A phenylalanine on a strand of probable prefoldin subunit 2, the target from Schizosaccharomyces pombe, offered an 82-residue minibinder both a ring to pack against and a backbone to pair with. All structures were modelled, and every binding effect was predicted rather than measured.

Target sequence: MAEQPSRQQILQTQYNSYKSRLQQIAQKIVDLETDADEHKLVMDTLNSMDNNRRCFRMIHGVLVERTVGTVVPILKTTQEGIQTAMNGLLDQYKQLEAEFQKFQKDNKIQVVRQ

Starting binder: GRDAVLIMYVRASTEAEALRLAYERSAEARKYVNAPDKDLLIEGLRRKARGEESPNYAVSAKALERDGRWLVIIDMIRRPHQ

Backbone model:
């Protein structure tokens, strides 16, 4: 019972693809914002401490010793990387959103459900 | 011994549960790397998990929730006369 896809079904598939891709990018941005908040909490807590203080991290049931002085610069570098990644994803989101709007306008698209 | 801060994630429904689990799991860690005073740290964590205070470490914590997972930071300050 296979049916040939109609033009409307083809356009609906493309519409759903745009929506899914936009949602995936948005979710990655939210995840990165949460990671940035966590890094900020750790850095804010550690910044007032002596650099020689022991800092243990739990990794697979093992507490691995570092110092505050070695952890804080790593967290700062990681947070900068998170910001760069978020900026790149925001640009990708804006570009894809513009493509989606053009697709909808060119094809007079409205939401279609089966 | 000396002061320490411990950082980990736990899953919990409330902040209070998250803190208790973090204390317990830290005390039950398979290994403490480079911690010659680990027995004092473990006793402090076990006492705090039970709602008690350690004579050796002042133990406190803070947490940030992320979708049912908690980042927990445990602060362990060596008490005087140790």
């Amino acid at each position: 019972m296979a049916e040939q896809p109609s033009r409307q079904q083809i356009l609906q598939t493309q519409y759903n693809s745009y929506k899914s891709r936009l949602q995936q990018i948005a979710q990655k941005i939210v995840d990165l914002e949460t990671d940035a908040d966590e890094h900020k909490l750790v850095m804010d807590t550690l910044n007032s401490m002596d650099n020689n203080r022991r800092c243990f991290r739990m990794i697979h049931g093992v507490l691995v010793e570092r110092t505050v002085g070695t952890v804080v610069p790593i967290l700062k570098t990681t947070q900068e990387g998170i910001q760069t990644a978020m900026n790149g994803l925001l640009d990708q989101y804006k570009q894809l959103e513009a493509e989606f709007q053009k697709f909808q306008k060119d094809n007079k698209i409205q939401v279609v459900r089966q | 011994g000396r002061d320490a801060v411990l950082i980990m994630y736990v899953r919990a429904s409330t902040e209070a549960e998250a803190l208790r689990l973090a204390y317990e799991r830290s005390a039950e860690a398979r290994k403490y790397v480079n911690a010659p005073d680990k027995d004092l740290l473990i006793e402090g964590l076990r006492r705090k998990a039970r709602g008690e205070e350690s004579p050796n470490y002042a133990v406190s914590a803070k947490a940030l929730e992320r979708d049912g997972r908690w980042l927990v930071i445990i602060d362990m300050i060596r008490r005087p006369h140790q």

The binder's first strand paired with target Arg54, Phe56 and Met58, while its other strands lay against a target helix. Each trial was compared with the baseline, the best design up to that point. All replacements were in the binder.

## Trial 1: p.Arg2Trp and p.Ala4Met

The variant with p.Arg2Trp and p.Ala4Met was predicted to bind about as tightly as the baseline. Binder Trp2 gave up a salt bridge to target Glu65 but also removed a like charge near target Arg54, possibly offsetting the loss. Binder Met4 kept alanine's contacts. Neither was retained.

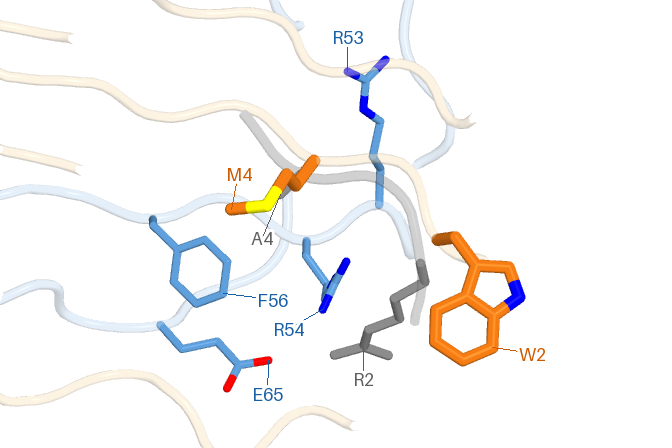
Replacements p.Arg2Trp and p.Ala4Met, with old side chains gray, new ones orange, and target Arg53, Arg54, Phe56 and Glu65 blue. Only one of the repeated predictions is pictured each time, with dashes for its possible hydrogen bonds; the text counts only contacts that most of the models share.

## Trial 2: p.Lys31Tyr

Set against the baseline, p.Lys31Tyr was indistinguishable in modelled binding and was not kept. In the first helix, tyrosine lay against target Phe56 and Leu63, whereas lysine had touched target Val62 and shared a backbone hydrogen bond with Leu63, apparently an even exchange.

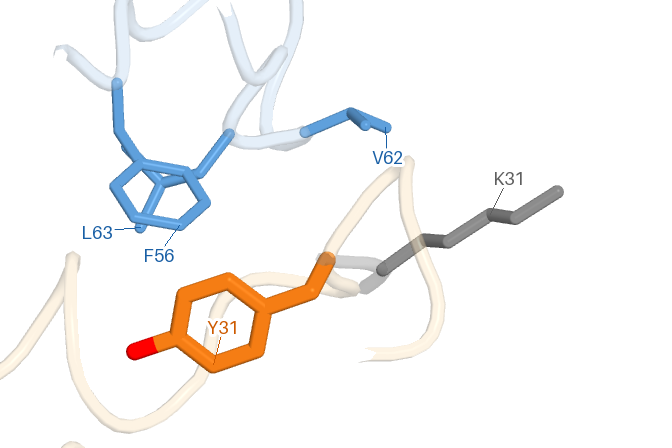
Replacement p.Lys31Tyr beside target Phe56, Val62 and Leu63.

## Trial 3: p.Tyr9His

Swapping in p.Tyr9His gave a stronger predicted binder, which became the baseline. On the first strand, histidine preserved the hydrogen bond to target Glu38 without tyrosine's packing against it. Binder Ile7 gained contact with target Val42, although the first helix lost hydrogen bonds to the target. The smaller ring may have let the strand settle closer.

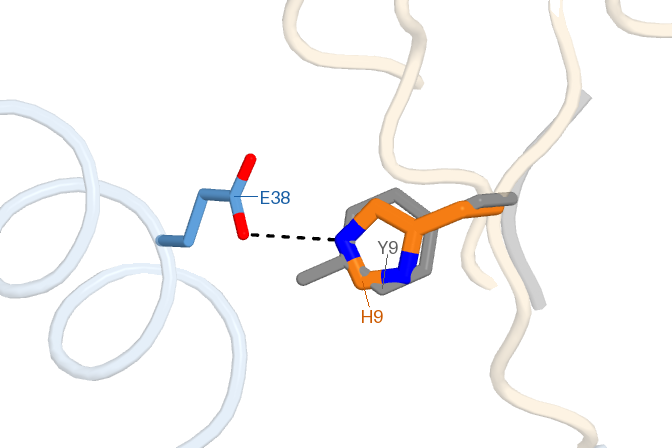
Replacement p.Tyr9His beside target Glu38.

## Trial 4: p.Leu6Ile and p.Asn56His

With p.Leu6Ile and p.Asn56His, the design was expected to bind about as tightly as the baseline. On the binder's first strand, Ile6 still met target Phe56 but lost leucine's contact with target Leu63. Binder loop position 56 had no stable partner before or after. The baseline stood.

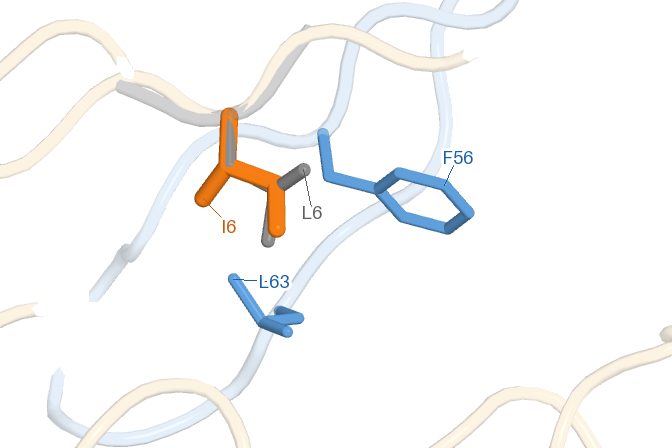
Replacement p.Leu6Ile with target Phe56 and Leu63.

## Trial 5: p.Leu6Ile and p.Arg30Met

Compared with the baseline, p.Leu6Ile with p.Arg30Met was superior in computed binding, and both were carried forward. Binder Ile6 again touched only target Phe56. In the binder's first helix, Arg30 had lacked a lasting contact, whereas Met30 reached target Phe56 and Leu63. A flexible nonpolar chain plausibly suited this hydrophobic patch, though neither replacement was tested alone.

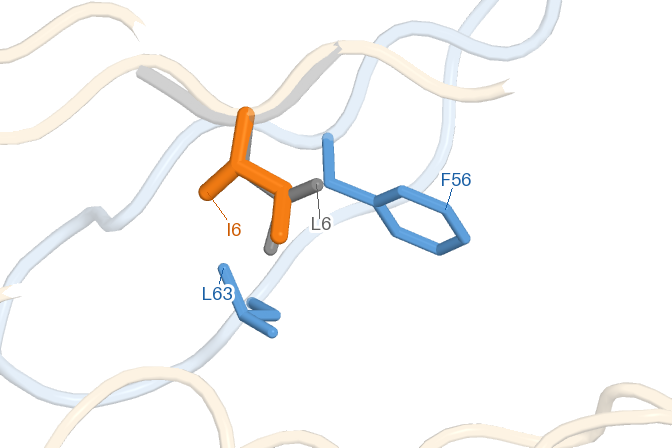
Replacement p.Leu6Ile beside target Phe56 and Leu63.

## Trial 6: p.Arg47Ala and p.Ala63Thr

Introducing p.Arg47Ala and p.Ala63Thr left an equally good predicted binder, and neither was adopted. Binder position 47, in the second helix, engaged the target in neither form, and binder Thr63, on the second strand, only grazed target Leu41.

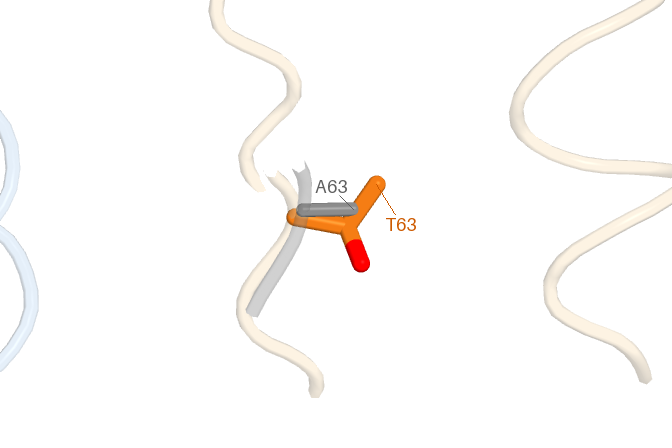
Replacement p.Ala63Thr, with no target residue near enough to draw.

## Trial 7: p.Asn56His

The p.Asn56His variant was modelled to bind about as tightly as the baseline and was set aside. Neither side chain at this loop position held on to the target, consistent with the neutral result.

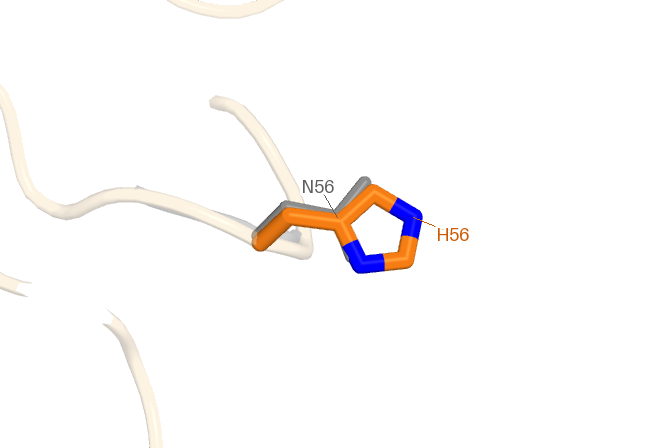
Replacement p.Asn56His, with no target residue in drawing range.

## Trial 8: p.Ser26Phe and p.Leu64Tyr

Against the baseline, p.Ser26Phe with p.Leu64Tyr showed indistinguishable predicted binding. In the first helix, phenylalanine rested on target Phe56 and Leu63, where serine had only brushed the target. On the second strand, tyrosine kept target Leu41 but lost target Asp37 and Glu38. Gain and loss may have cancelled, and the pair was dropped.

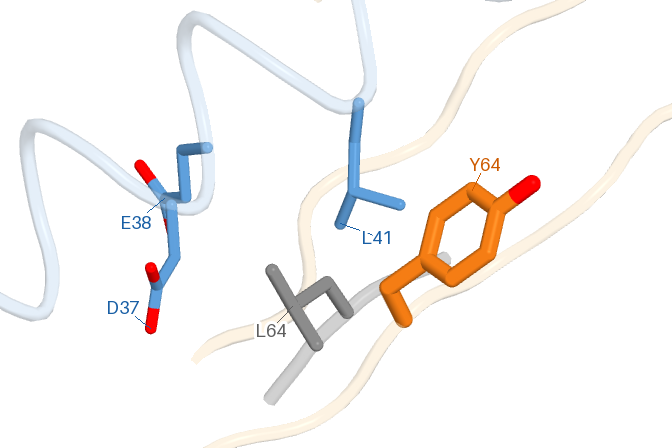
Replacement p.Leu64Tyr with target Asp37, Glu38 and Leu41.

## Trial 9: p.Tyr32His and p.Ala63Thr

Swapping in p.Tyr32His and p.Ala63Thr produced a slightly stronger predicted binder, the new baseline. Binder position 32, in the first helix, had no persistent target contact in either form, and binder Thr63 again skimmed target Leu41. The contacts did not explain this small gain.

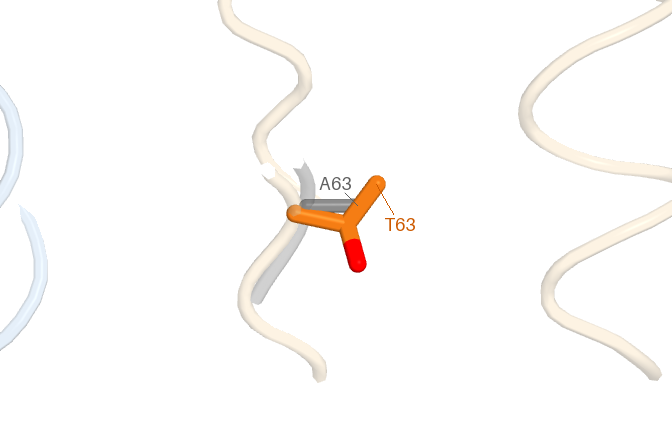
Replacement p.Ala63Thr, with no target residue close enough to show.

## Trial 10: p.Gly1Gln and p.Ala29Asp

The variant carrying p.Gly1Gln and p.Ala29Asp was predicted to bind about as tightly as the baseline. The binder's first residue remained unengaged. In its first helix, Asp29 traded contact with target Met58 for target Val62 and added a hydrogen bond to the backbone of target Leu63, perhaps balancing the cost of a charge among nonpolar groups. Neither replacement was kept.

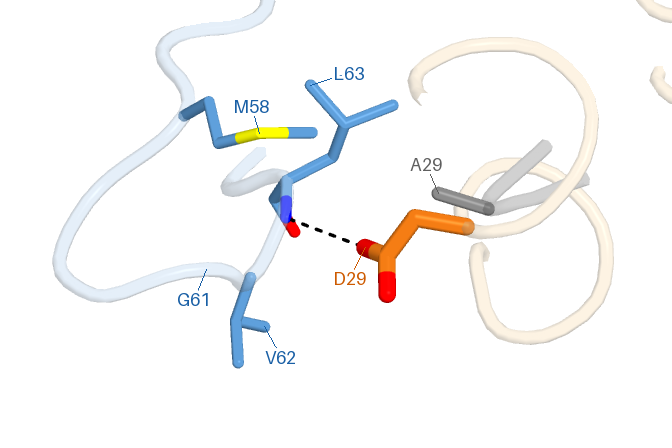
Replacement p.Ala29Asp with target Met58, Gly61, Val62 and Leu63.

## Trial 11: p.Leu64Lys and p.Ile77Asp

When p.Leu64Lys with p.Ile77Asp was set against the baseline, computed binding was comparable. Binder Lys64 kept contact with target Asp37 and Glu38 and added target Leu41. On the binder's third strand, Asp77 turned a glancing contact with target Arg53 into a salt bridge. Exposed ion pairs often barely repay the cost of shedding water, which may have applied here. The baseline was unchanged.

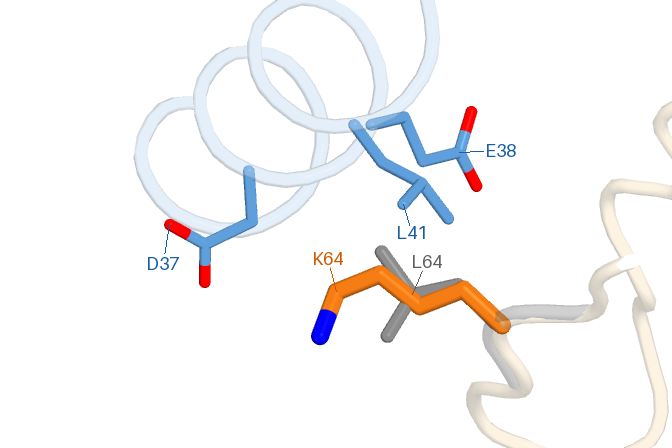
Replacement p.Leu64Lys beside target Asp37, Glu38 and Leu41.

## Trial 12: p.Ala4Asp

Introducing p.Ala4Asp left predicted binding equally good, and it was not retained. On the first strand, aspartate added packing and a salt bridge with target Arg54, but binder Arg2 and Asp3 lost their backbone hydrogen bonds to that residue, possibly erasing the benefit.

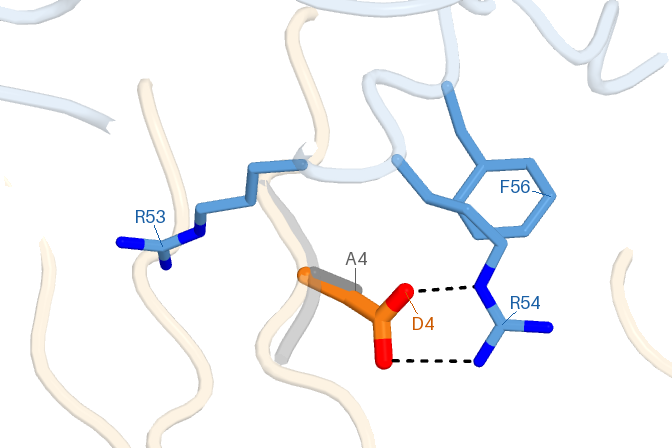
Replacement p.Ala4Asp with target Arg53, Arg54 and Phe56.

## Trial 13: p.Met8Val

The p.Met8Val variant was expected to bind about as tightly as the baseline and was not adopted. Valine, like methionine, lay against target Met58, suggesting that a shorter nonpolar chain sufficed at this first-strand position.

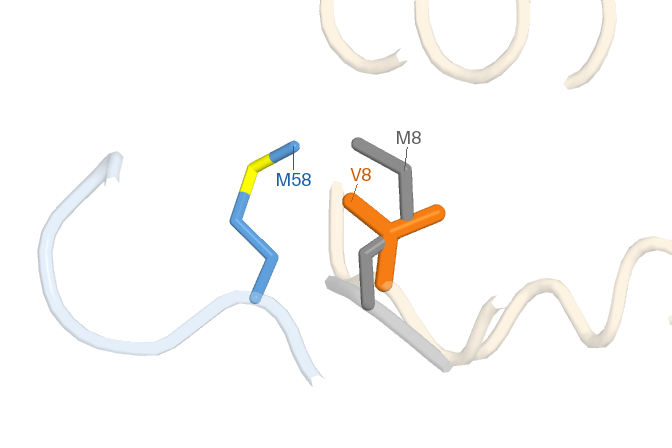
Replacement p.Met8Val beside target Met58.

## Trial 14: p.Arg2Ser and p.Ala58Ser

Relative to the baseline, p.Arg2Ser with p.Ala58Ser was indistinguishable in modelled binding. Binder Ser2 kept the loop's backbone hydrogen bond to target Arg54, as tryptophan had, and binder position 58, on the second strand, still lacked a stable contact. Neither was carried forward.

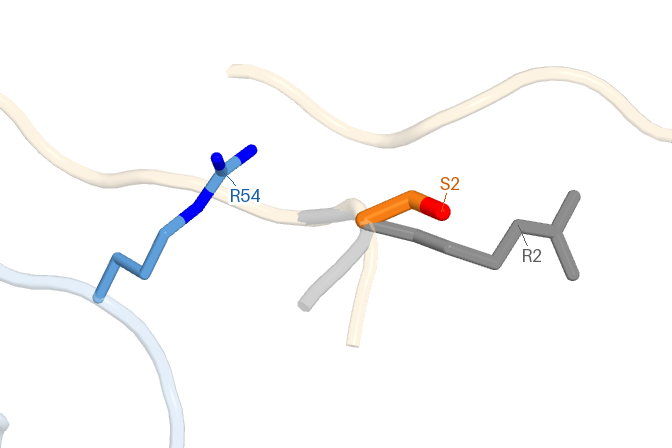
Replacement p.Arg2Ser beside target Arg54.

## The resulting design

The best design came from trial 9 and carried p.Leu6Ile, p.Tyr9His, p.Arg30Met, p.Tyr32His and p.Ala63Thr. It was predicted to bind far better than the starting binder, with a confidently modelled interface.

Final binder: GRDAVIIMHVRASTEAEALRLAYERSAEAMKHVNAPDKDLLIEGLRRKARGEESPNYAVSAKTLERDGRWLVIIDMIRRPHQ

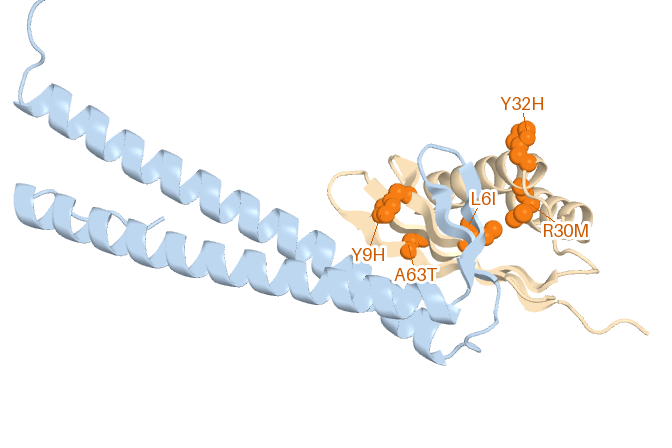
The final complex, with the target pale blue, the binder pale orange and side chains that differ from the start as orange spheres.

The predictions favored a nonpolar strand at binder positions 5 to 8, with Val5 and Ile7 pairing their backbones with the target strand, followed by histidine rather than tyrosine facing target Glu38. They also favored hydrophobic cover for target Phe56 and Leu63, shared among binder Ile6, Ala29, Met30 and Val33. Nonpolar binder Leu64, Leu71 and Ile73 lay along the target helix, while binder Asp37, Asp75 and Arg69 formed salt bridges with target Arg54, Arg53 and Glu38, respectively.

No trial was predicted to weaken binding plainly, so the evidence on what to avoid concerned changes that did not pay. Variants with extra aromatic rings near target Phe56, further salt bridges to the target's arginines, or a new side chain in the unengaged loop at binder position 56 brought no predicted advantage.